# Nanobody recognition of the transcriptional regulator MraZ

Target, MraZ from Eubacteriales: MFGKYKHTLDPKGRLFVPAKLREELGSSFYIAKAPDACLTIYTEEEWQKVLAHCNELPASKARIMRVFFANICKCEPDKQGRFLLPEDYRNYAGITQEVVFLGQAGRAEIWSAERYDEEERKYLTPEAIANAMEELGF

Starting nanobody binder, numbered sequentially along the chain: QVQLQESGGGLVQAGGSLRLSCAASGSTISGNQMTWYRQAPGKQREWVATMSFIGYLDYASSVEGRFTLSRDNAKNTVYLQMNSLKPEDTAVYYCNLYVGSSSYWGQGTQVTVSS

The two are predicted to dock like this:
């Protein structure tokens, strides 16, 4: 799934799943706290891949896996495609009102619009684009 | 209808212990995410501890090592054992249950830690 979708948190802390992502996300999906202080959405298929990968990790990763699994929220949107984003997840991601959904292959991300603007400025500067093109040999 | 009832709050001296309970009806706690929050007067509500839908536990750094989550499935109840209490732990404690796409809150229980 791909795309950038701007949405607004309602006063109760609910979001609509973007219409173009609903079929791919399905009737249930999983929300995780991500390292970049955003949220990651796993489809059921991607969640099963995450579980399979974690079964192959060495025991030295056990504490990191516990933190990750303690902060996974299973979400089942209502008939109108709404879900409530838990308060500690909103606080973690700095979400107060405006969000950006980013579709990726088999995953999505939820960002505060403010944090996404900062990330976009860092990522799409002329210098960053020039460096990336030089590194790739263009 | 999902309902949560907290209990076990009270007044305790610093260094003491309390056990909070959150009893649920209308839904099981097992298989759903259960979170404790607290709110001190004049402050924003803060996250304390979570039991995820698959049973993993995490704690805020301010309480880790002092607070312990546990669950009694037969009573459909989650417990927060609070040891080595400090005056800064004084707050109203709320339990929260996340089911499907909805969140349910208890009414809160007051914890007061005197020095």
């Amino acid at each position: 799934m791909f795309g950038k979708y701007k949405h607004t948190l309602d006063p109760k802390g609910r979001l609509f799943v973007p219409a173009k992502l609903r079929e791919e996300l399905g009737s249930s999906f999983y929300i995780a706290k991500a390292p970049d202080a955003c949220l990651t959405i796993y489809t059921e298929e991607e969640w099963q891949k995450v579980l399979a990968h974690c079964n192959e990790l060495p025991a030295s990763k056990a504490r990191i896996m516990r933190v990750f699994f303690a902060n996974i929220c299973k979400c089942e949107p209502d008939k109108q495609g709404r879900f409530l984003l838990p308060e500690d997840y909103r606080n973690y991601a700095g979400i107060t009102q405006e969000v950006v959904f980013l579709g990726q292959a088999g995953r999505a991300e939820i960002w505060s619009a403010e944090r996404y603007d900062e990330e976009e400025r860092k990522y799409l500067t002329p210098e960053a684009i020039a460096n990336a093109m030089e590194e790739l040999g263009f | 209808q999902v309902q949560l009832q907290e209990s076990g709050g009270g007044l305790v001296q610093a260094g003491g212990s309390l056990r909070l309970s959150c009893a649920a009806s209308g839904s099981t706690i097992s298989g759903n995410q259960m979170t404790w929050y607290r709110q001190a007067p004049g402050k924003q509500r803060e996250w304390v501890a979570t039991m995820s839908f698959i049973g993993y536990l995490d704690y805020a750094s301010s309480v880790e090592g002092r607070f312990t989550l546990s669950r009694d499935n037969a009573k459909n109840t989650v417990y927060l054992q609070m040891n080595s209490l400090k005056p800064e732990d004084t707050a109203v404690y709320y339990c929260n249950l996340y089911v499907g796409s909805s969140s349910y809150w208890g009414q809160g229980t007051q914890v007061t830690v005197s020095s």

The structures and binding outcomes described here are computed predictions, with no measurements behind them.

## 1. F53Y/Y56R/L57E

The binder was altered by F53Y/Y56R/L57E. Its predicted grip was greatly loosened, and no reliable bound pose emerged. In CDR2, F53 had packed against target Y30, W47, I72 and K74, and Y56 against target R66, F69 and A70, while L57 only grazed target A70. An arginine beside target R66 may have been repelled, but the three mutations could not be separated.

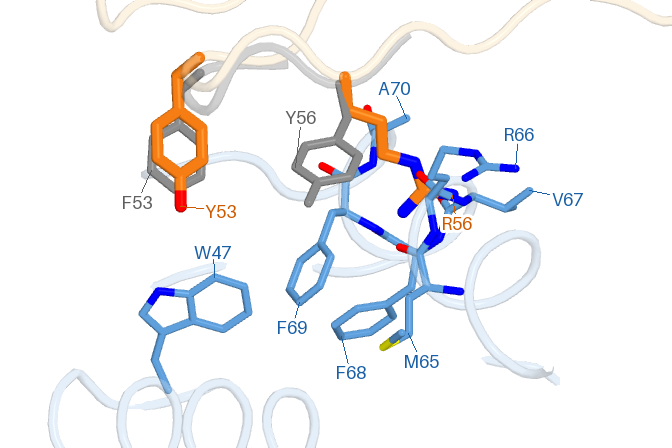
F53Y/Y56R overlaid on the earlier pose near target R66, F69 and A70, with old side chains gray, new ones orange and target residues blue. These views use one predicted model apiece and draw its polar contacts as dashes; the text follows the consensus of the predictions, so the two can differ.

## 2. F53Y/L57Y

According to the structural model, F53Y/L57Y sharply decreased binding relative to the starting design, leaving no dependable pose. Binder Y56 was intact this time. Suspicion fell on the hydroxyl added at position 53, which might fit poorly among largely nonpolar neighbors.

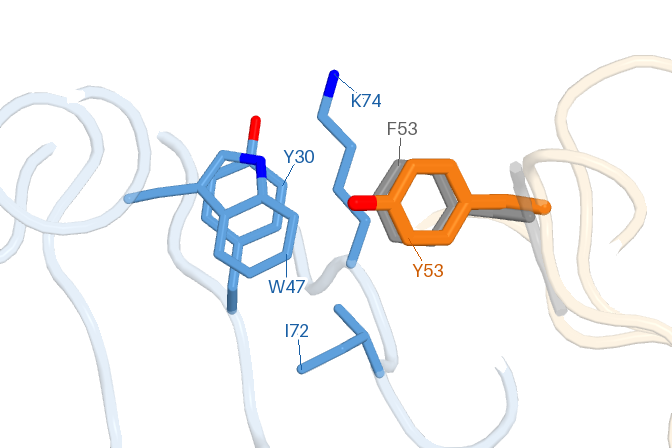
F53Y overlaid on the earlier pose beside target Y30, W47, I72 and K74.

## 3. F53Y/L57D

After F53Y/L57D, predicted binding deteriorated severely, again without a settled pose. F53Y had now accompanied three different replacements of the peripheral L57. It was the likeliest common cause, although it was never tested alone.

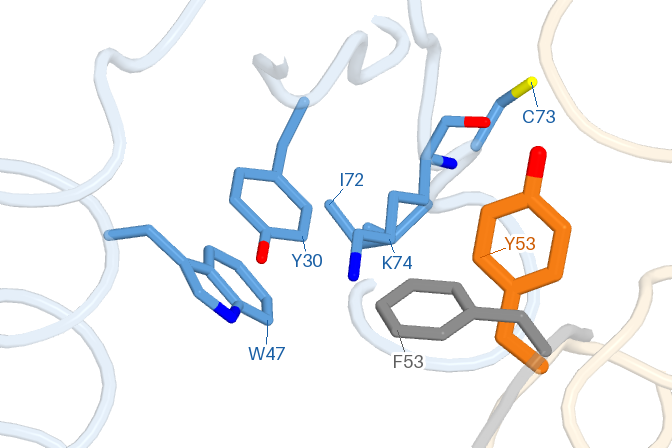
F53Y overlaid on the earlier pose among target Y30, W47, I72, C73 and K74.

## 4. G31N/Y56F/D58N

When G31N/Y56F/D58N was introduced, the computed verdict was improvement, and this variant became the current lead. Binder position 31, in CDR1, made no steady contact before or after. F56 retained the packing on target R66, F69 and A70, suggesting that the ring mattered more than the hydroxyl. The neutral N58 kept the aspartate's hydrogen bond to target N71 and also packed on A70. Binder F53 additionally reached target C73.

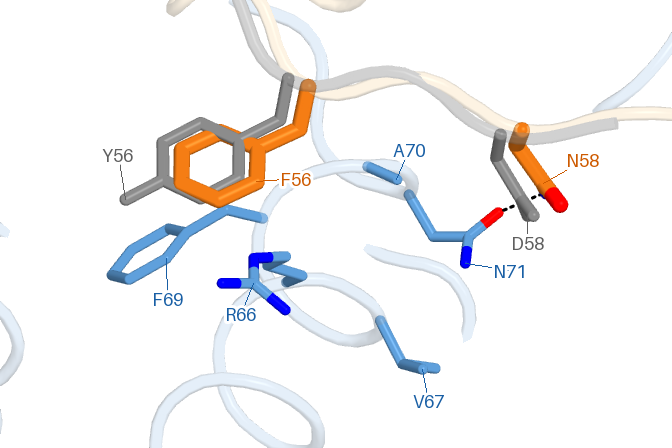
Y56F/D58N beside target R66, F69, A70 and N71.

## 5. F53L/L57W/Y98P/G100N

The F53L/L57W/Y98P/G100N variant was predicted to bind far less well than the current lead and could not be placed reliably. Besides the ring of F53, it lost that of Y98 in CDR3, which had packed on target C75, L84 and P86 and hydrogen-bonded to the L84 backbone. Proline may also have distorted the loop, where G100 had paired with the backbone of target E76.

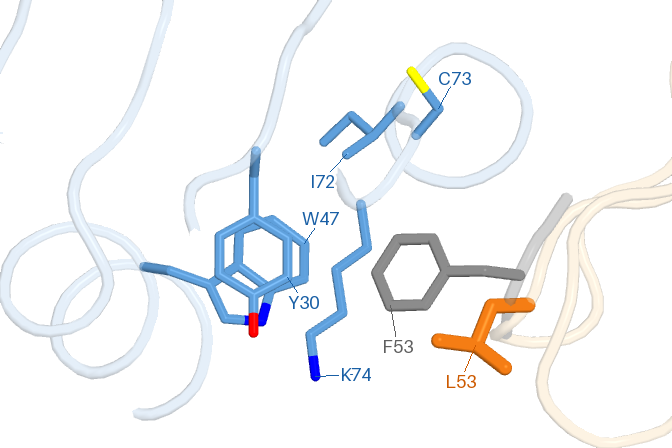
F53L overlaid on the earlier pose near target Y30, W47, I72 and K74.

## 6. Y98H/S101A

The next variant carried Y98H/S101A, a change predicted to destabilize binding. The smaller H98 packed only on target L84 and lost the tyrosine's hydrogen bond. S101 had hydrogen-bonded to the backbones of target E76 and L84 and packed on P77 and F83, whereas A101 packed only on D78. The bond from binder G100 to target E76 also vanished, so CDR3 apparently lost support without compensation.

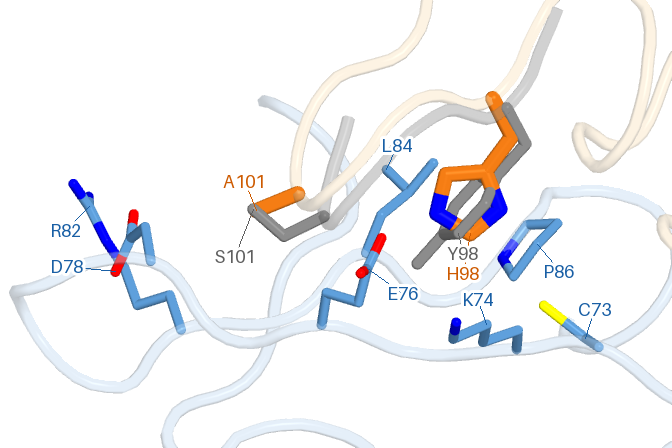
Y98H/S101A near target E76, D78, L84 and P86.

## 7. Q33K/T50K/L57I

The binder received Q33K/T50K/L57I. Its modelled grip weakened drastically, and no credible pose remained. All three original residues had touched the target only lightly, with Q33 and T50 lying near target D88. Lysines might seem suited to that acid, but two long, charged side chains may have crowded the site.

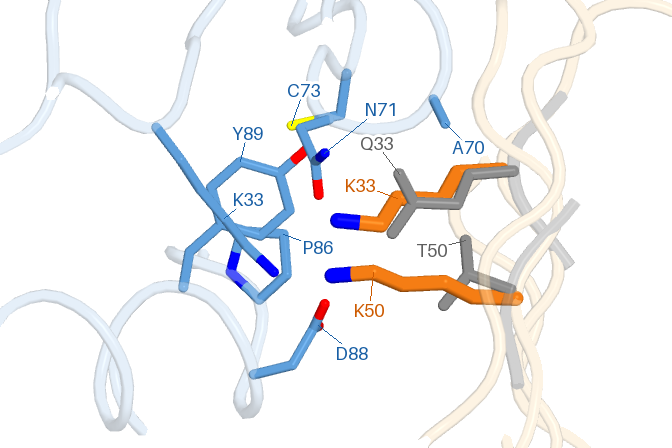
Q33K/T50K overlaid on the earlier pose near target P86, D88 and Y89.

## 8. T50K/F53V/N58I/S103H

In the model, T50K/F53V/N58I/S103H greatly decreased binding and left the pose unresolved. The variant repeated the lysine near target D88, shrank F53 and removed the amide that bonded to target N71. It also enlarged S103, which had rested on target L84. Any of these could have contributed.

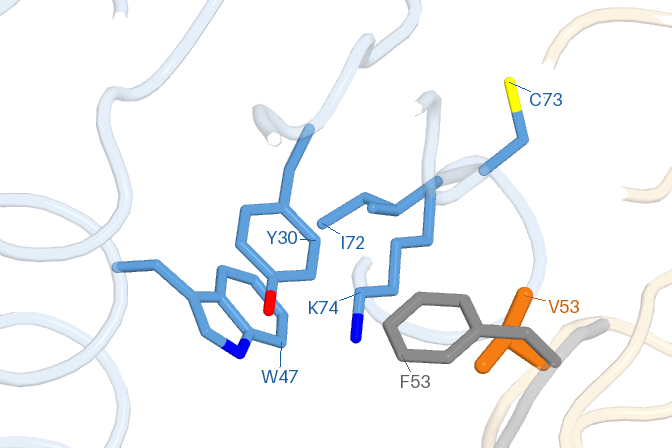
F53V overlaid on the earlier pose beside target Y30, W47, I72 and K74.

## 9. N58S/Y98H/S101A/S102D

Following N58S/Y98H/S101A/S102D, predicted binding improved, making this the current lead. S58 barely reached target A70 and N71, H98 packed on L84 and P86, and A101 again traded the serine's hydrogen bonds for packing on D78. D102 brought a negative charge near target R14, though contact was light, and binder T50 gained a hydrogen bond to target D88. Since Y98H/S101A alone had been unfavorable, N58S, S102D or both evidently tipped the balance.

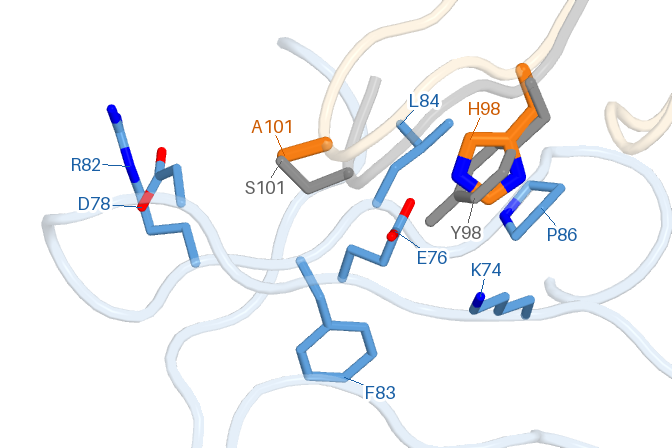
Y98H/S101A beside target E76, D78, F83, L84 and P86.

## 10. L57F/G100A

With L57F/G100A, the computed verdict was improvement, and both mutations entered the current lead. Like their predecessors, F57 only brushed target A70, and A100 only brushed E76 and L84. Binder I54 gained packing on target W47. The mutated residues' own contacts did not explain the gain, which may have come from steadier loop conformations.

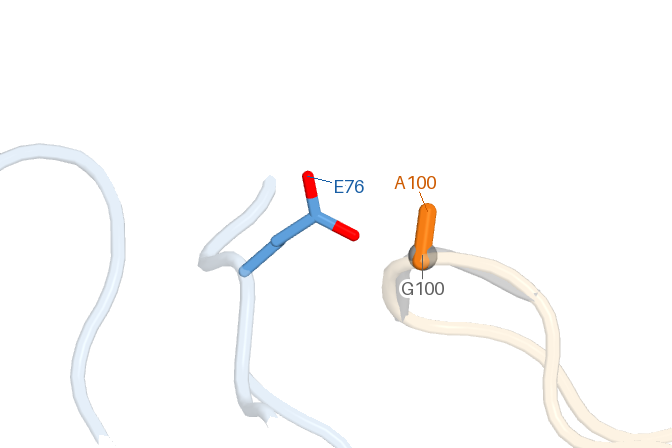
G100A beside target E76.

## 11. S58D/S103F

The S58D/S103F variant was severely impaired in predicted binding and had no trustworthy pose. It restored a charge near target A70 and N71 and put a bulky ring where serine had packed on target L84. Either the charge or crowding could have been responsible.

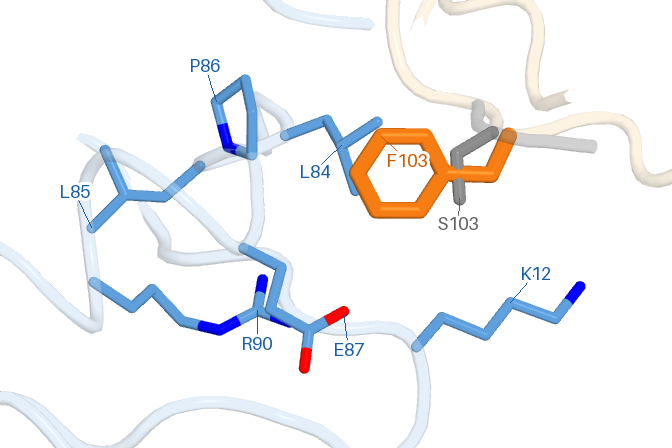
S103F overlaid near target L84, P86 and E87.

## 12. H98Y/A100G/A101S/D102S

The change H98Y/A100G/A101S/D102S, which restored the original CDR3, was predicted to destabilize binding. Hydrogen bonds to the backbones of target E76 and L84 returned. However, the salt bridge that D102 formed with target R14 in the current lead disappeared, as did the bonds from binder Q33 and T50 to target D88. These losses appeared to outweigh the recovered contacts.

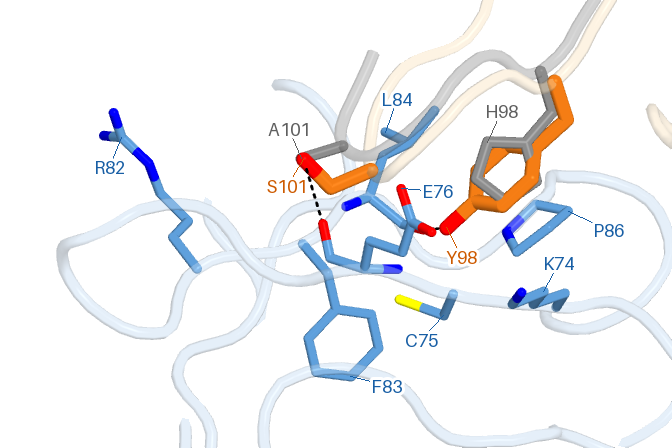
H98Y/A101S near target E76, F83, L84 and P86.

## 13. F56Y/H98Y/A101S

The binder was altered by F56Y/H98Y/A101S, and its predicted grip loosened. Y56 packed as phenylalanine had, while Y98 and S101 regained their hydrogen bonds to the target backbone. Binder Y37 gained a bond to target D88, but Q33 and T50 lost theirs, and I54 left target W47. Because D102 was retained, keeping that acid was evidently not sufficient.

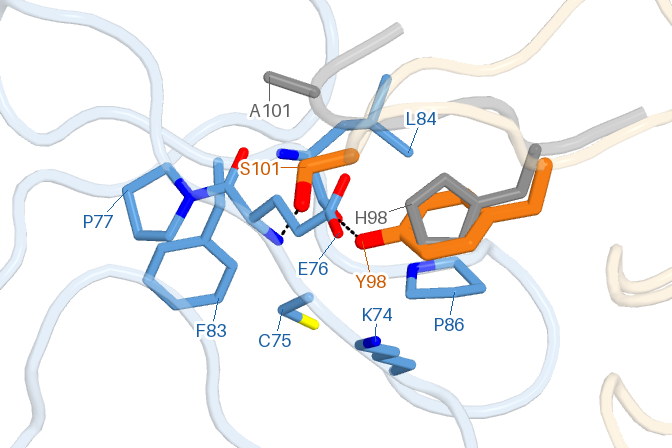
H98Y/A101S beside target C75, E76, F83, L84 and P86.

## 14. F56Y/S103L

According to the model, F56Y/S103L decreased binding. Y56 still packed on target R66, F69 and A70, and L103 on L84, so local contacts did not explain the decline. Farther away, binder F53 gained packing on target W47, but Q33 and Y37 each lost a hydrogen bond to target D88, hinting at a shifted fit.

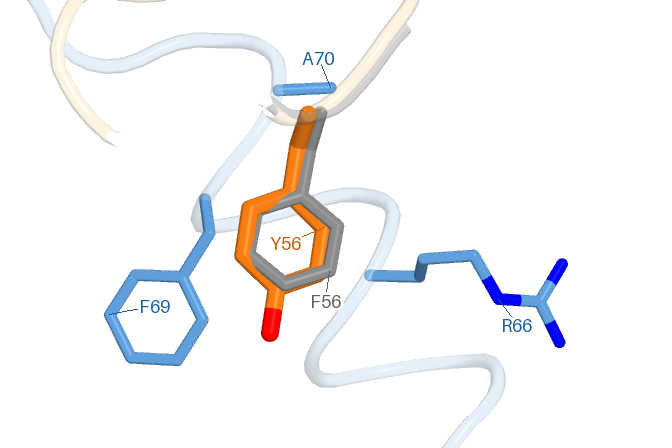
F56Y against target R66, F69 and A70.

## 15. S52A/F53P/A101P

After S52A/F53P/A101P, predicted binding deteriorated sharply, with no well-defined pose. Alanine removed the hydroxyl of S52, a residue that had hydrogen-bonded to the backbone of target F69. F53P removed the aromatic ring, and the prolines may have strained both CDR2 and CDR3, where A101 had made only light contacts.

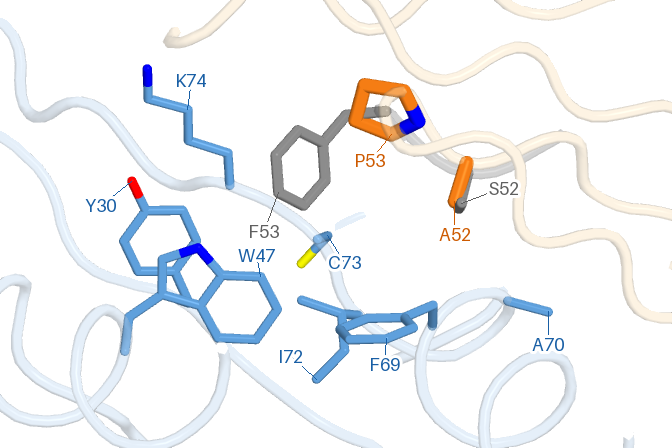
S52A/F53P overlaid on the earlier pose near target Y30, F69, A70 and I72.

## 16. S58D/A100G

When S58D/A100G was introduced, the computed verdict was severe impairment. D58 gained a hydrogen bond to target N71, and G100 only grazed E76. Binder Y37 gained a bond to target D88, but Q33 and T50 lost theirs, and I54 lost its packing on target W47. Both S58D variants fared very poorly, suggesting that a partly buried charge cost more than one hydrogen bond repaid, though A100G may have contributed here.

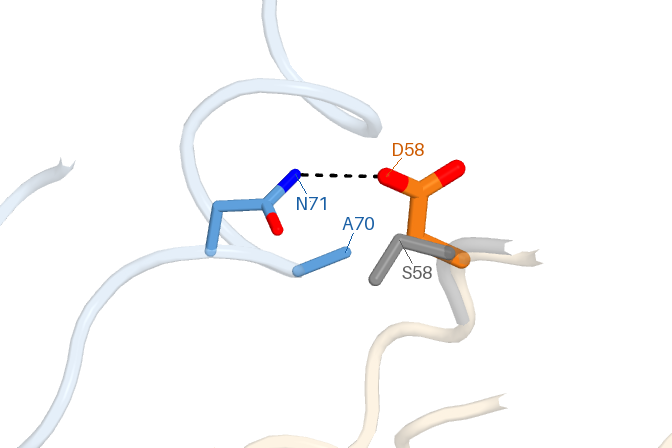
S58D beside target A70 and N71.

## What the predictions favor against MraZ

The best design was variant 10, predicted to bind far better than the starting nanobody. It carried G31N/Y56F/L57F/D58S/Y98H/G100A/S101A/S102D.

Final sequence: QVQLQESGGGLVQAGGSLRLSCAASGSTISNNQMTWYRQAPGKQREWVATMSFIGFFSYASSVEGRFTLSRDNAKNTVYLQMNSLKPEDTAVYYCNLHVAADSYWGQGTQVTVSS

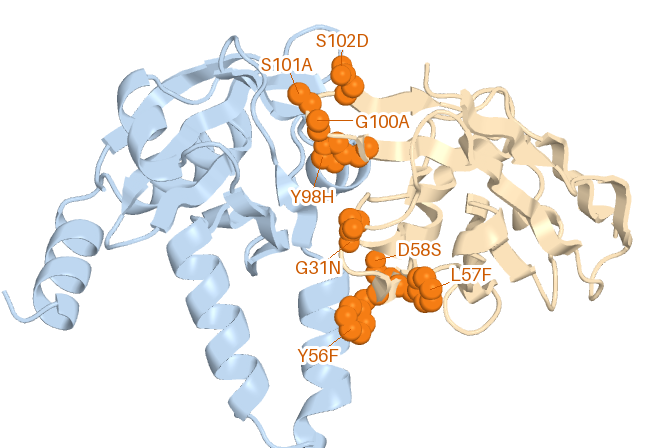
The final complex, with the target pale blue, the binder pale orange and side chains differing from the start as orange spheres.

The predictions favored nonpolar CDR2 side chains: F53 against target Y30, I72, C73 and K74, I54 against W47 and F69, and F56 against R66, F69 and A70. Binder S52 supplied a hydrogen bond to the target backbone, and position 58 did best small and neutral.

Target E87 and D88 formed a polar anchor. Binder Q33, Y37 and T50 hydrogen-bonded to D88, framework R45 formed a salt bridge with E87, and binder W47 and W105 added packing. In CDR3, the favored combination placed H98 and a small S103 on target L84, alanines at 100 and 101, and an acid at 102 opposite target R14.

The predictions argued against replacing F53, lysine at 50, aspartate at 58, bulk at 103 and loop prolines, although each was tested only alongside other mutations. They also gave no reason to pursue CDR3 hydrogen bonds at the expense of those around target D88.